Mutational analysis of a nanobody designed against a DUF1330 domain-containing protein

The target was a DUF1330 domain-containing protein from Pseudomonadota.

Target sequence: MHLIEILLPLRDADGEAFPAEYYDDLAQHLTDKFGGVTSFLRAPAEGRWHGGGATQREDIAVMEVMARSFDREWWAALKNELTAKFRQEELIVRCQMVELL

Starting nanobody sequence, numbered sequentially and not by an antibody scheme: EVQLLESGGGLVQPGGSLRLSCAASGRTSSDKAMGWFRQAPGKGREFVATIYLGTGLTYYGDSVKGRFTISRDNSKNTAYLQMNSLRAEDTAVYYCAAAKEYSKDWDPPSVWDYWGQGTQVTVSS

The predicted pose of the binder on its target:
Amino acid sequence: MHLIEILLPLRDADGEAFPAEYYDDLAQHLTDKFGGVTSFLRAPAEGRWHGGGATQREDIAVMEVMARSFDREWWAALKNELTAKFRQEELIVRCQMVELL
Amino acid sequence: EVQLLESGGGLVQPGGSLRLSCAASGRTSSDKAMGWFRQAPGKGREFVATIYLGTGLTYYGDSVKGRFTISRDNSKNTAYLQMNSLRAEDTAVYYCAAAKEYSKDWDPPSVWDYWGQGTQVTVSS
């Protein structure tokens, strides 16, 4: 099994949220193609600090797909399409092999 | 060079359905997307739908979402627009378009490199 993760920003460079339909449309497409998608927010990293440290909050959306096969060309095309859509220089799409028990 | 030919337009009653086809010829294997626009009399071209040729990912204009479905058959270099629950305001000339580059926004006609000549859809009682 392949676990594919798509890391998506919640806000553009000006701090504006992307339309919710961007995430909904992508999730529907992945569900139609692979039978399911898991979406979640990565929790903000709010560190507690003592003294001179600072914490940086960073919100992202993560979509996960489990697939029996990995079509590299298809996923590269999706990455390129999403990179343009989300106005990024490069989106992270990563894949790892996992074992289902 | 890509040439696009639309077909399937015609007269249909409100609530009816119609399926448009857009056959692409020429060197379309490098194209990234196909889409549909429409133009009602006295108005500019309005974005209807796009499909990414590599992924099959689709996007729709707000006025047609839920009623229209874009699809493609890459083996025939053809895109389709299934139009259901048609309304009088859907009356327009429908244009097929193709793009060579990815775009962050498919609504502007300027991001589309090739255009068909259009097919008339008329929704009338």
């Amino acid at each position: 099994m392949h676990l594919i993760e798509i890391l998506l920003p919640l806000r553009d460079a000006d701090g504006e949220a992307f339309p919710a339909e961007y995430y909904d449309d992508l999730a529907q497409h992945l569900t139609d193609k692979f039978g399911g998608v898991t979406s979640f927010l990565r929790a903000p990293a709010e560190g507690r600090w003592h003294g001179g440290g600072a914490t940086q909050r960073e919100d992202i959306a993560v979509m996960e797909v489990m697939a029996r096969s990995f079509d590299r060309e298809w996923w590269a095309a999706l990455k390129n399409e999403l990179t343009a859509k989300f106005r990024q220089e490069e989106l992270i799409v990563r894949c790892q092999m996992v074992e289902l028990l | 060079e890509v040439q696009l030919l639309e077909s399937g337009g015609g007269l249909v009653q409100p609530g009816g359905s119609l399926r448009l086809s857009c056959a692409a010829s020429g060197r379309t294997s490098s194209d990234k997307a196909m889409g549909w626009f429409r133009q009602a009399p006295g108005k500019g071209r309005e974005f209807v739908a796009t499909i990414y040729l590599g992924t099959g990912l689709t996007y729709y204009g707000d006025s047609v979402k839920g009623r229209f479905t874009i699809s493609r058959d890459n083996s025939k270099n053809t895109a389709y627009l299934q139009m259901n629950s048609l309304r009088a305001e859907d009356t327009a000339v429908y244009y097929c378009a193709a793009a060579k580059e990815y775009s962050k926004d498919w609504d502007p006609p300027s991001v589309w490199d090739y255009w068909g000549q259009g097919t008339q859809v008329t929704v009338s009682s």

All structures and outcomes described here were computed, and none was measured in an experiment.

The T55R mutation, in CDR2 of the binder, was predicted to bind far worse than the starting design. T55 had rested against target W74, A77, L78 and E81, with a hydrogen bond to E81 and backbone hydrogen bonds to H29 and W74. With arginine, the complex could not be modelled reliably. A long, charged side chain probably did not fit a site that closely surrounded the small threonine. The starting design remained the baseline.

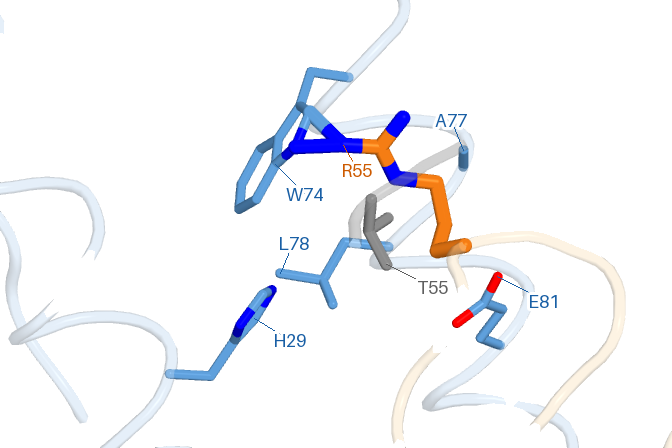
Binder mutation T55R, with the old side chain in gray, the new one in orange and target H29, W74, A77, L78 and E81 in blue. Dashes in these pictures mark polar contacts in a single prediction; the description keeps to bonds found in a majority of the models.

T58P, also in CDR2, outperformed the baseline in silico. The threonine had made no consistent contact with the target, whereas the proline lay against H29 on a target helix. Proline offers a small nonpolar surface and restricts the backbone, so it may have both added packing and steadied this part of the loop. The mutation was carried forward.

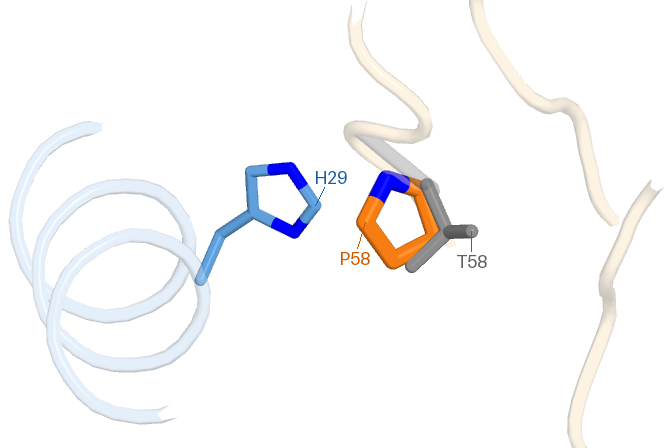
Binder mutation T58P beside target H29.

Predicted binding was stronger when G54I was added in CDR2. Glycine had only grazed target W74, A77 and E81, while isoleucine packed against W74 and A77. The indole ring and methyl group of these helical residues form a nonpolar patch, which an aliphatic side chain could plausibly cover. T58P/G54I became the baseline.

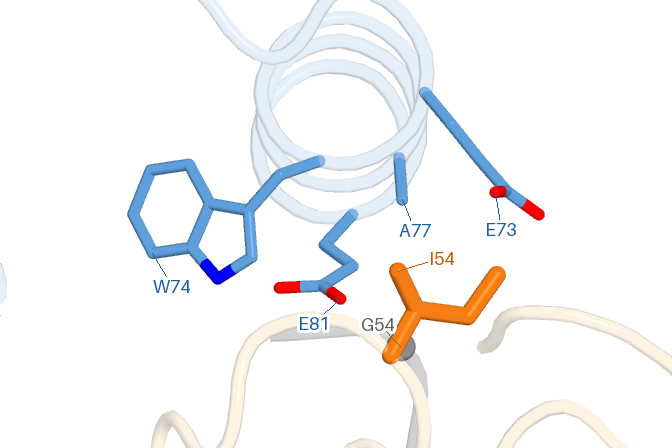
Binder mutation G54I with target E73, W74, A77 and E81.

The CDR3 variant Y102D was disfavored by the calculation and was not kept. The tyrosine had lain against target N80 and E81, but the shorter aspartate made only marginal contact with N80, E81 and A84. The cost probably came from losing the ring's packing surface, and perhaps from placing a negative charge near E81.

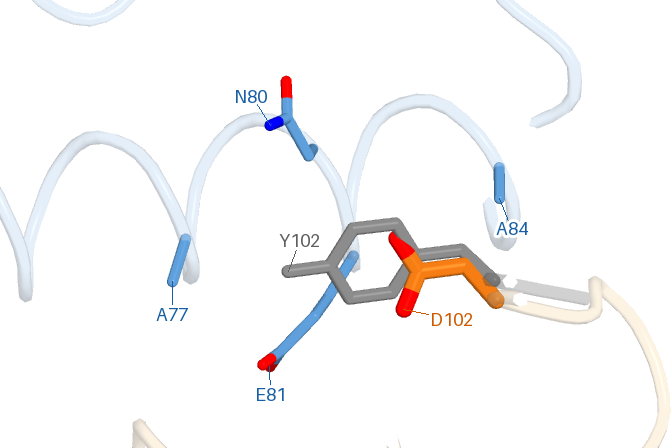
Binder mutation Y102D with target A77, N80, E81 and A84.

K104P, further along CDR3, was predicted to stabilize the complex. The lysine had contacted target R87, and the proline contacted both K85 and R87. Elsewhere, binder framework residue K65 gained a salt bridge to target E21, and binder I54 lost its contact with target W74. Removing a positive charge from beside two basic target residues likely relieved repulsion. The baseline was now T58P/G54I/K104P.

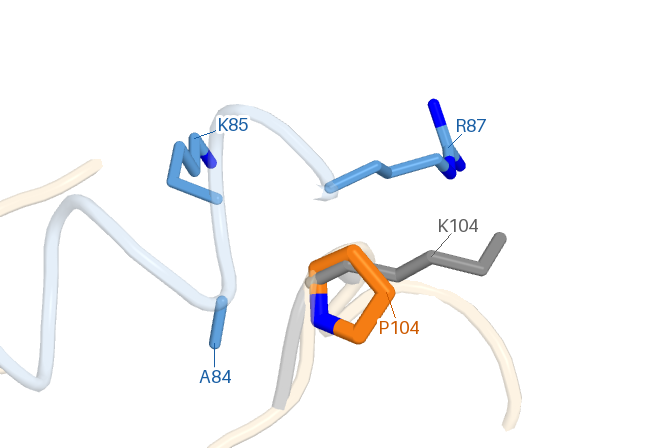
Binder mutation K104P with target A84, K85 and R87.

In CDR2, I54R underperformed the baseline in silico by a wide margin. Isoleucine had packed against target A77, and the arginine variant yielded no dependable binding geometry from which to read new contacts. A charged group was presumably a poor match for the nonpolar patch, even with the acidic target E73 nearby.

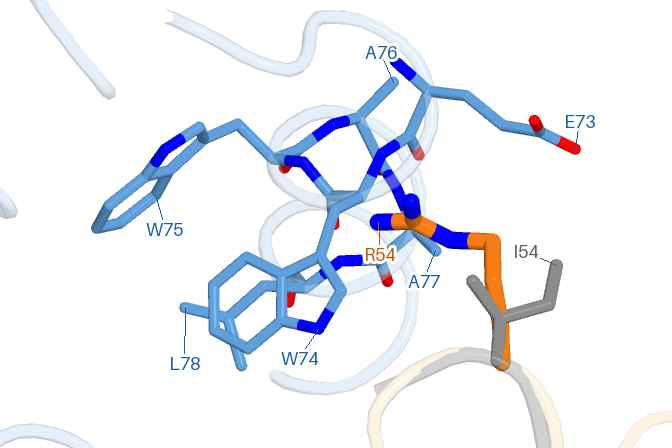
Binder mutation I54R laid onto the earlier design's pose, with target E73, W74, W75, A76, A77 and L78.

With P104T in CDR3, predicted binding was weaker. Threonine kept the contact with target R87 and formed a hydrogen bond to the backbone of target A84, but it lacked the proline's contact with K85. Binder I54 regained target W74, while the salt bridge from binder K65 to target E21 disappeared. The new hydrogen bond apparently did not offset a poorer fit, and proline was retained.

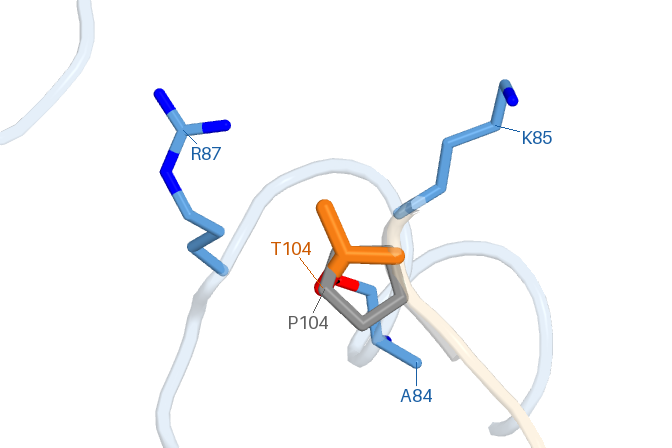
Binder mutation P104T with target A84, K85 and R87.

The I54F variant was predicted to bind worse than the baseline. Where isoleucine had touched target A77, phenylalanine reached E73 and W74 as well. Binder L57 also picked up target L26 and binder Y102 picked up target A84, although binder K65 lost its salt bridge to target E21. The broader contact brought no benefit, possibly because the rigid ring could be accommodated only by shifting the surrounding interface.

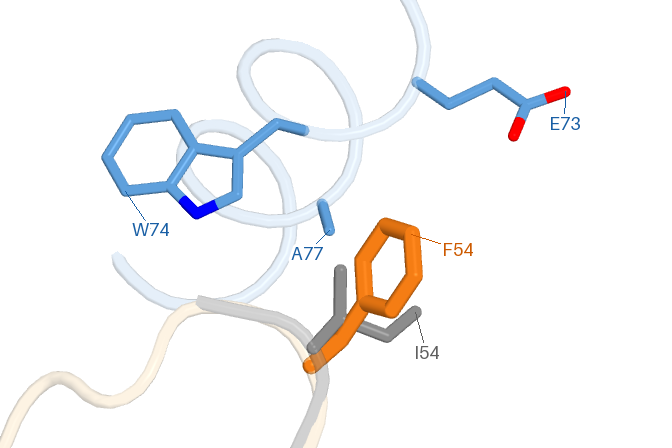
Binder mutation I54F with target E73, W74 and A77.

At the same position, I54S was strongly disfavored by the calculation. The isoleucine that had rested on target A77 was removed, and the binder could no longer be placed with confidence. Small size alone did not explain this, since the earlier designs with glycine had formed a defined interface. A hydroxyl group facing the nonpolar patch may have added a penalty. Isoleucine stayed in the baseline.

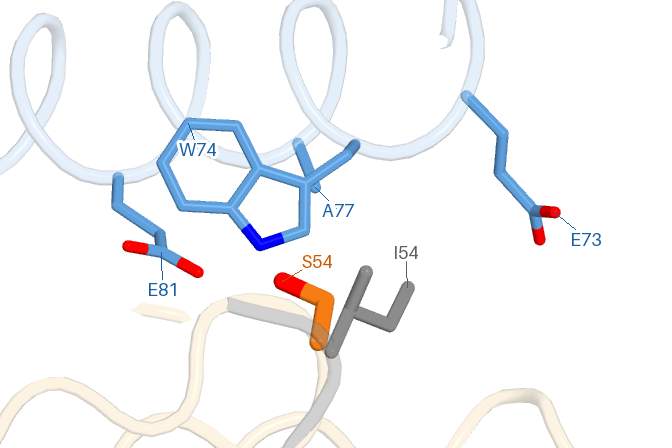
Binder mutation I54S laid onto the earlier design's pose, with target E73, W74, A77 and E81.

P104A left predicted binding essentially unchanged and was not adopted. Alanine contacted target K85 and R87 just as proline had. This suggested that the rigid ring was not essential at this CDR3 position, and that the earlier gain owed more to the removal of lysine.

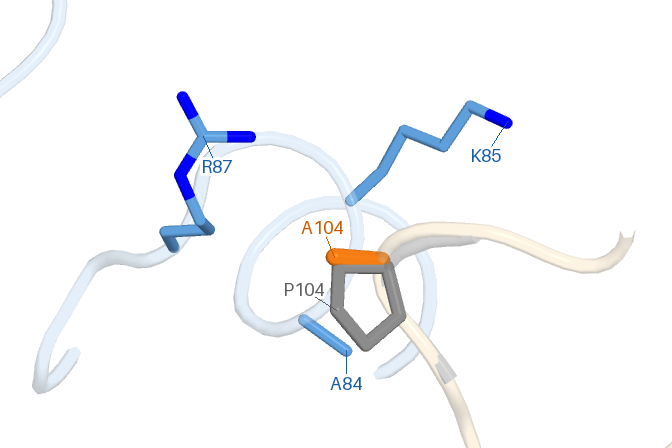
Binder mutation P104A with target A84, K85 and R87.

The CDR2 variant Y52L performed on a par with the baseline in silico. Leucine took over the tyrosine's packing against target E81, so an aromatic ring did not appear necessary there. The salt bridge between binder K65 and target D25 was lost without an evident net cost. The baseline kept its tyrosine.

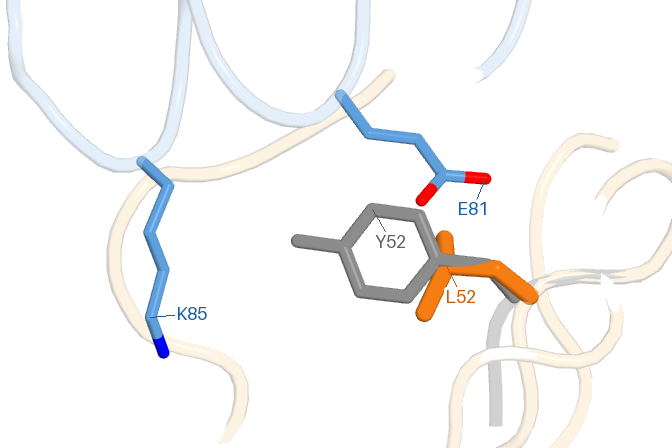
Binder mutation Y52L with target E81 and K85.

Y52N was neither favored nor disfavored by the calculation. Asparagine preserved the packing against target E81 and added a hydrogen bond to it, while binder T55 lost both its hydrogen bond and its packing with that residue. E81 seemed to have exchanged one partner for another, which would account for the even result. The mutation was not carried forward.

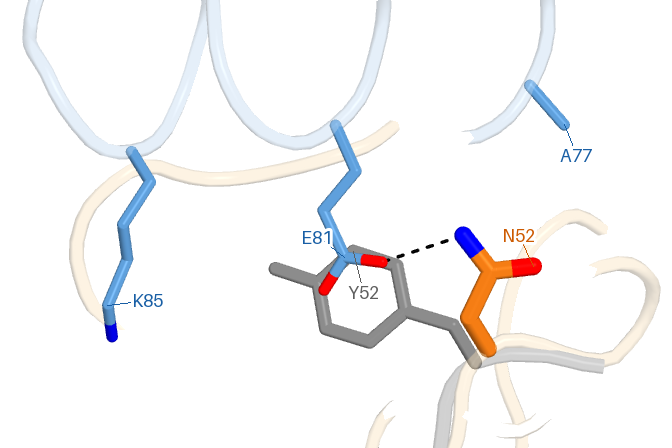
Binder mutation Y52N with target A77, E81 and K85.

In CDR3, P104W was predicted to bind about as well as the baseline. Tryptophan maintained the contacts with target K85 and R87 and added a backbone hydrogen bond to K85, and binder I54 again reached target W74. The position evidently had room for a large side chain, but the added contacts gave no advantage, and proline remained.

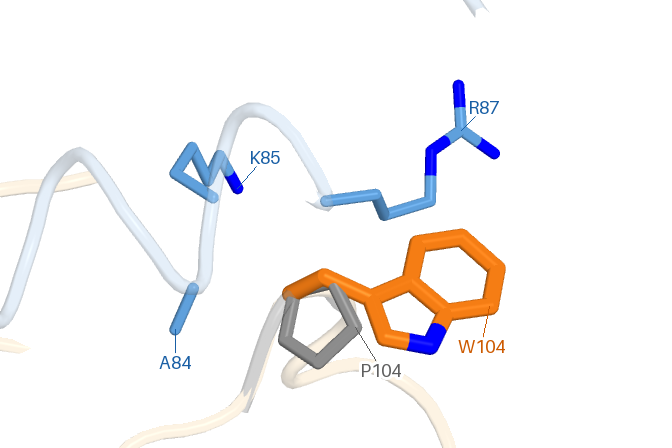
Binder mutation P104W with target A84, K85 and R87.

V111A, also in CDR3, made no appreciable difference to predicted binding and was set aside. Neither valine nor alanine engaged the target consistently. The variant lost the salt bridge from binder K65 to target E21 and the contact between binder P104 and target K85, which suggested that neither interaction was critical.

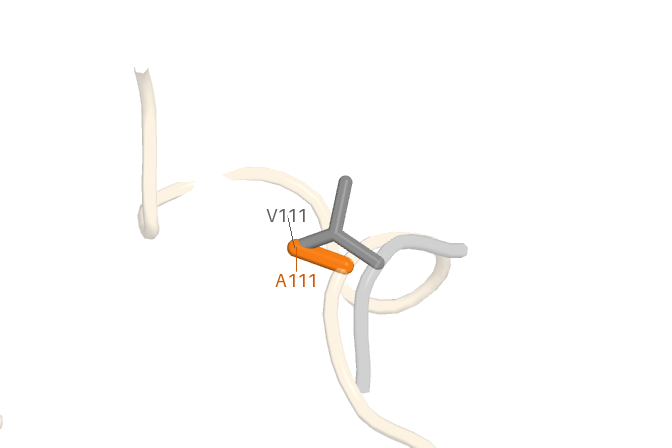
Binder mutation V111A, with no target residue close enough to be drawn.

The calculation placed the CDR2 variant Y59L roughly level with the baseline. Tyrosine had packed against target K85, whereas leucine only brushed D25 and K85, and binder P104 also lost its contact with K85. Packing against this target lysine therefore seemed to contribute little. The baseline was unchanged.

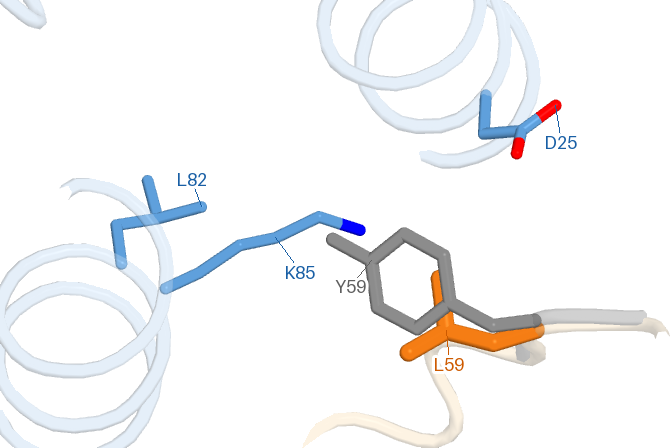
Binder mutation Y59L with target D25, L82 and K85.

I54Y was predicted to destabilize the complex. Tyrosine extended the isoleucine's contact with target A77 to E73 and W74 and formed a hydrogen bond to E73, while binder L57 gained a contact with target L26. As with phenylalanine, an aromatic ring touched more of the target yet fared worse, pointing to a preference for a compact aliphatic shape. Isoleucine was kept.

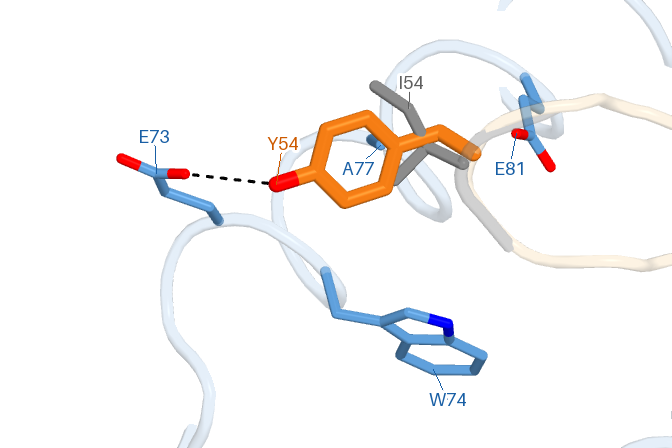
Binder mutation I54Y with target E73, W74, A77 and E81.

Predicted binding was much weaker with P104V, and the variant was discarded. Valine touched target R87 but, unlike proline, did not reach K85. Valine and threonine both branch at the beta carbon, whereas the tolerated proline, alanine and tryptophan do not, so bulk next to the backbone may have disturbed the loop. The contacts did not explain the size of the drop, because other variants had lost the K85 contact without penalty.

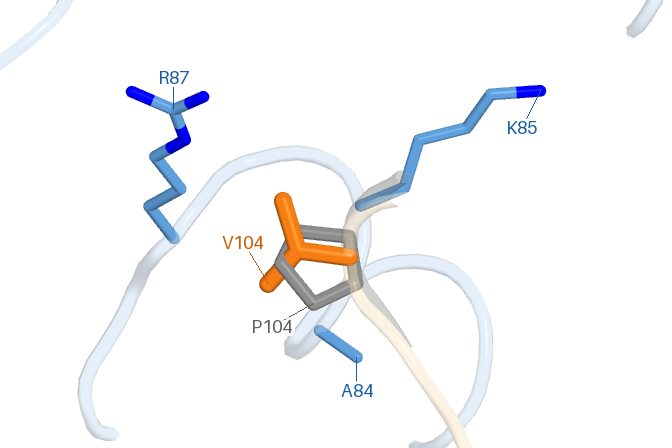
Binder mutation P104V with target A84, K85 and R87.

The CDR3 mutation W112Y was favored by the calculation. Neither residue made a persistent contact with the target, so the effect was probably indirect, perhaps through a change in how the loop was supported. Binder Y102 gained a hydrogen bond to target N80, binder I54 regained target W74, and binder framework residue D62 no longer lay near the like-charged target E21. Binder K65 lost its salt bridge to E21, and binder P104 lost its contact with target K85. The mutation was added to the baseline.

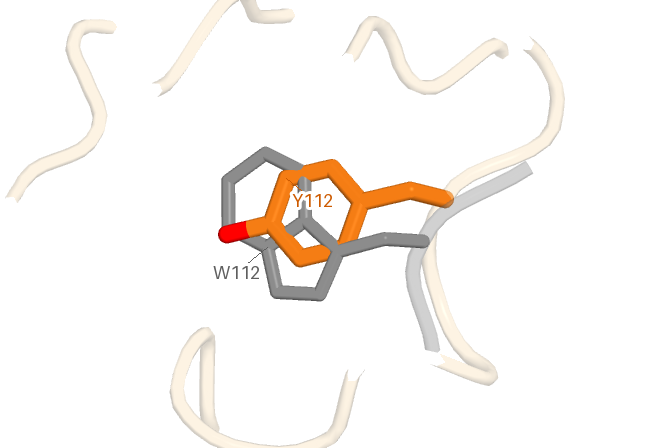
Binder mutation W112Y, with no target residue close enough to be drawn.

L57E, in CDR2, was predicted to bind far worse than this baseline and was not kept. Leucine had packed against target H29 and made a backbone hydrogen bond to it, whereas the glutamate variant gave no reliable model of the complex. The mutation probably removed useful nonpolar packing and brought a negative charge into a region bordered by target L26, L78 and L82 and the acidic D25 and E81.

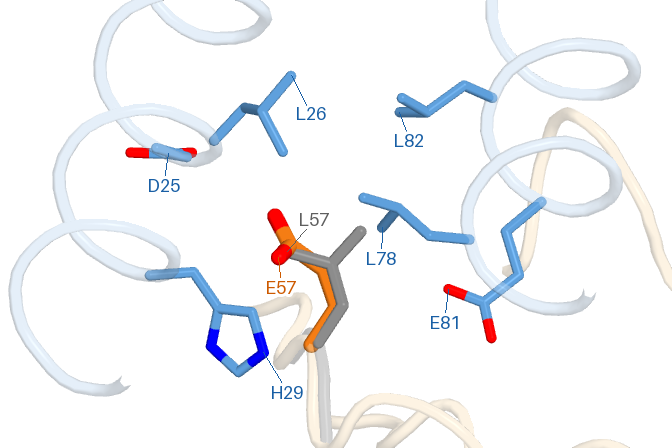
Binder mutation L57E laid onto the earlier design's pose, with target D25, L26, H29, L78, E81 and L82.

The best design overall was G54I/T58P/K104P/W112Y. It was predicted to bind far better than the starting nanobody, and its interface was modelled with confidence.

Final nanobody sequence: EVQLLESGGGLVQPGGSLRLSCAASGRTSSDKAMGWFRQAPGKGREFVATIYLITGLPYYGDSVKGRFTISRDNSKNTAYLQMNSLRAEDTAVYYCAAAKEYSPDWDPPSVYDYWGQGTQVTVSS

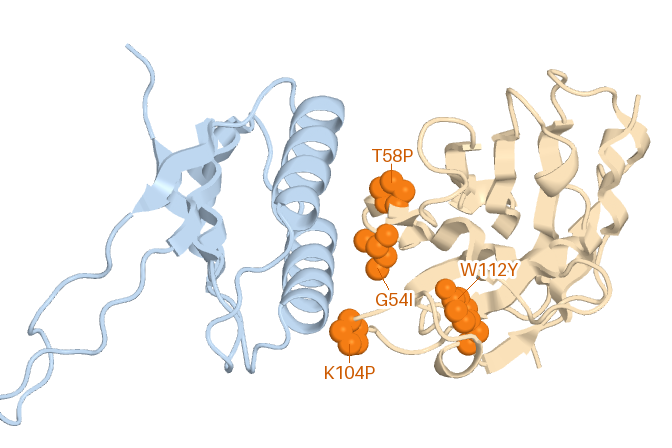
The whole final complex, with the target in pale blue, the binder in pale orange and the side chains that differ from the start as orange spheres.

Taken together, the predictions favored a binder whose CDR2 presented compact, uncharged side chains to the helical surface formed by target H29, W74, A77, L78 and E81. Isoleucine was the best residue tried at binder position 54, where it covered target E73, W74 and A77 in the final model. Aromatic residues there were disfavored, and arginine and serine strongly so. Binder T55 and L57 supplied both packing and hydrogen bonds, and the single charged replacement tried at each was heavily penalized. Proline was preferred to threonine at position 58.

In CDR3, the predictions favored tyrosine over aspartate at position 102, against target N80 and E81, and tyrosine over tryptophan at position 112, which made no steady target contact. Position 104, beside target R87, was best served by an uncharged residue without beta branching, with proline, alanine and tryptophan about equal. Binder positions 52, 59 and 111 tolerated the substitutions tried. The features to avoid, according to the calculations, were arginine at 54 or 55, serine or an aromatic ring at 54, an acidic residue at 57 or 102, and lysine, threonine or valine at 104.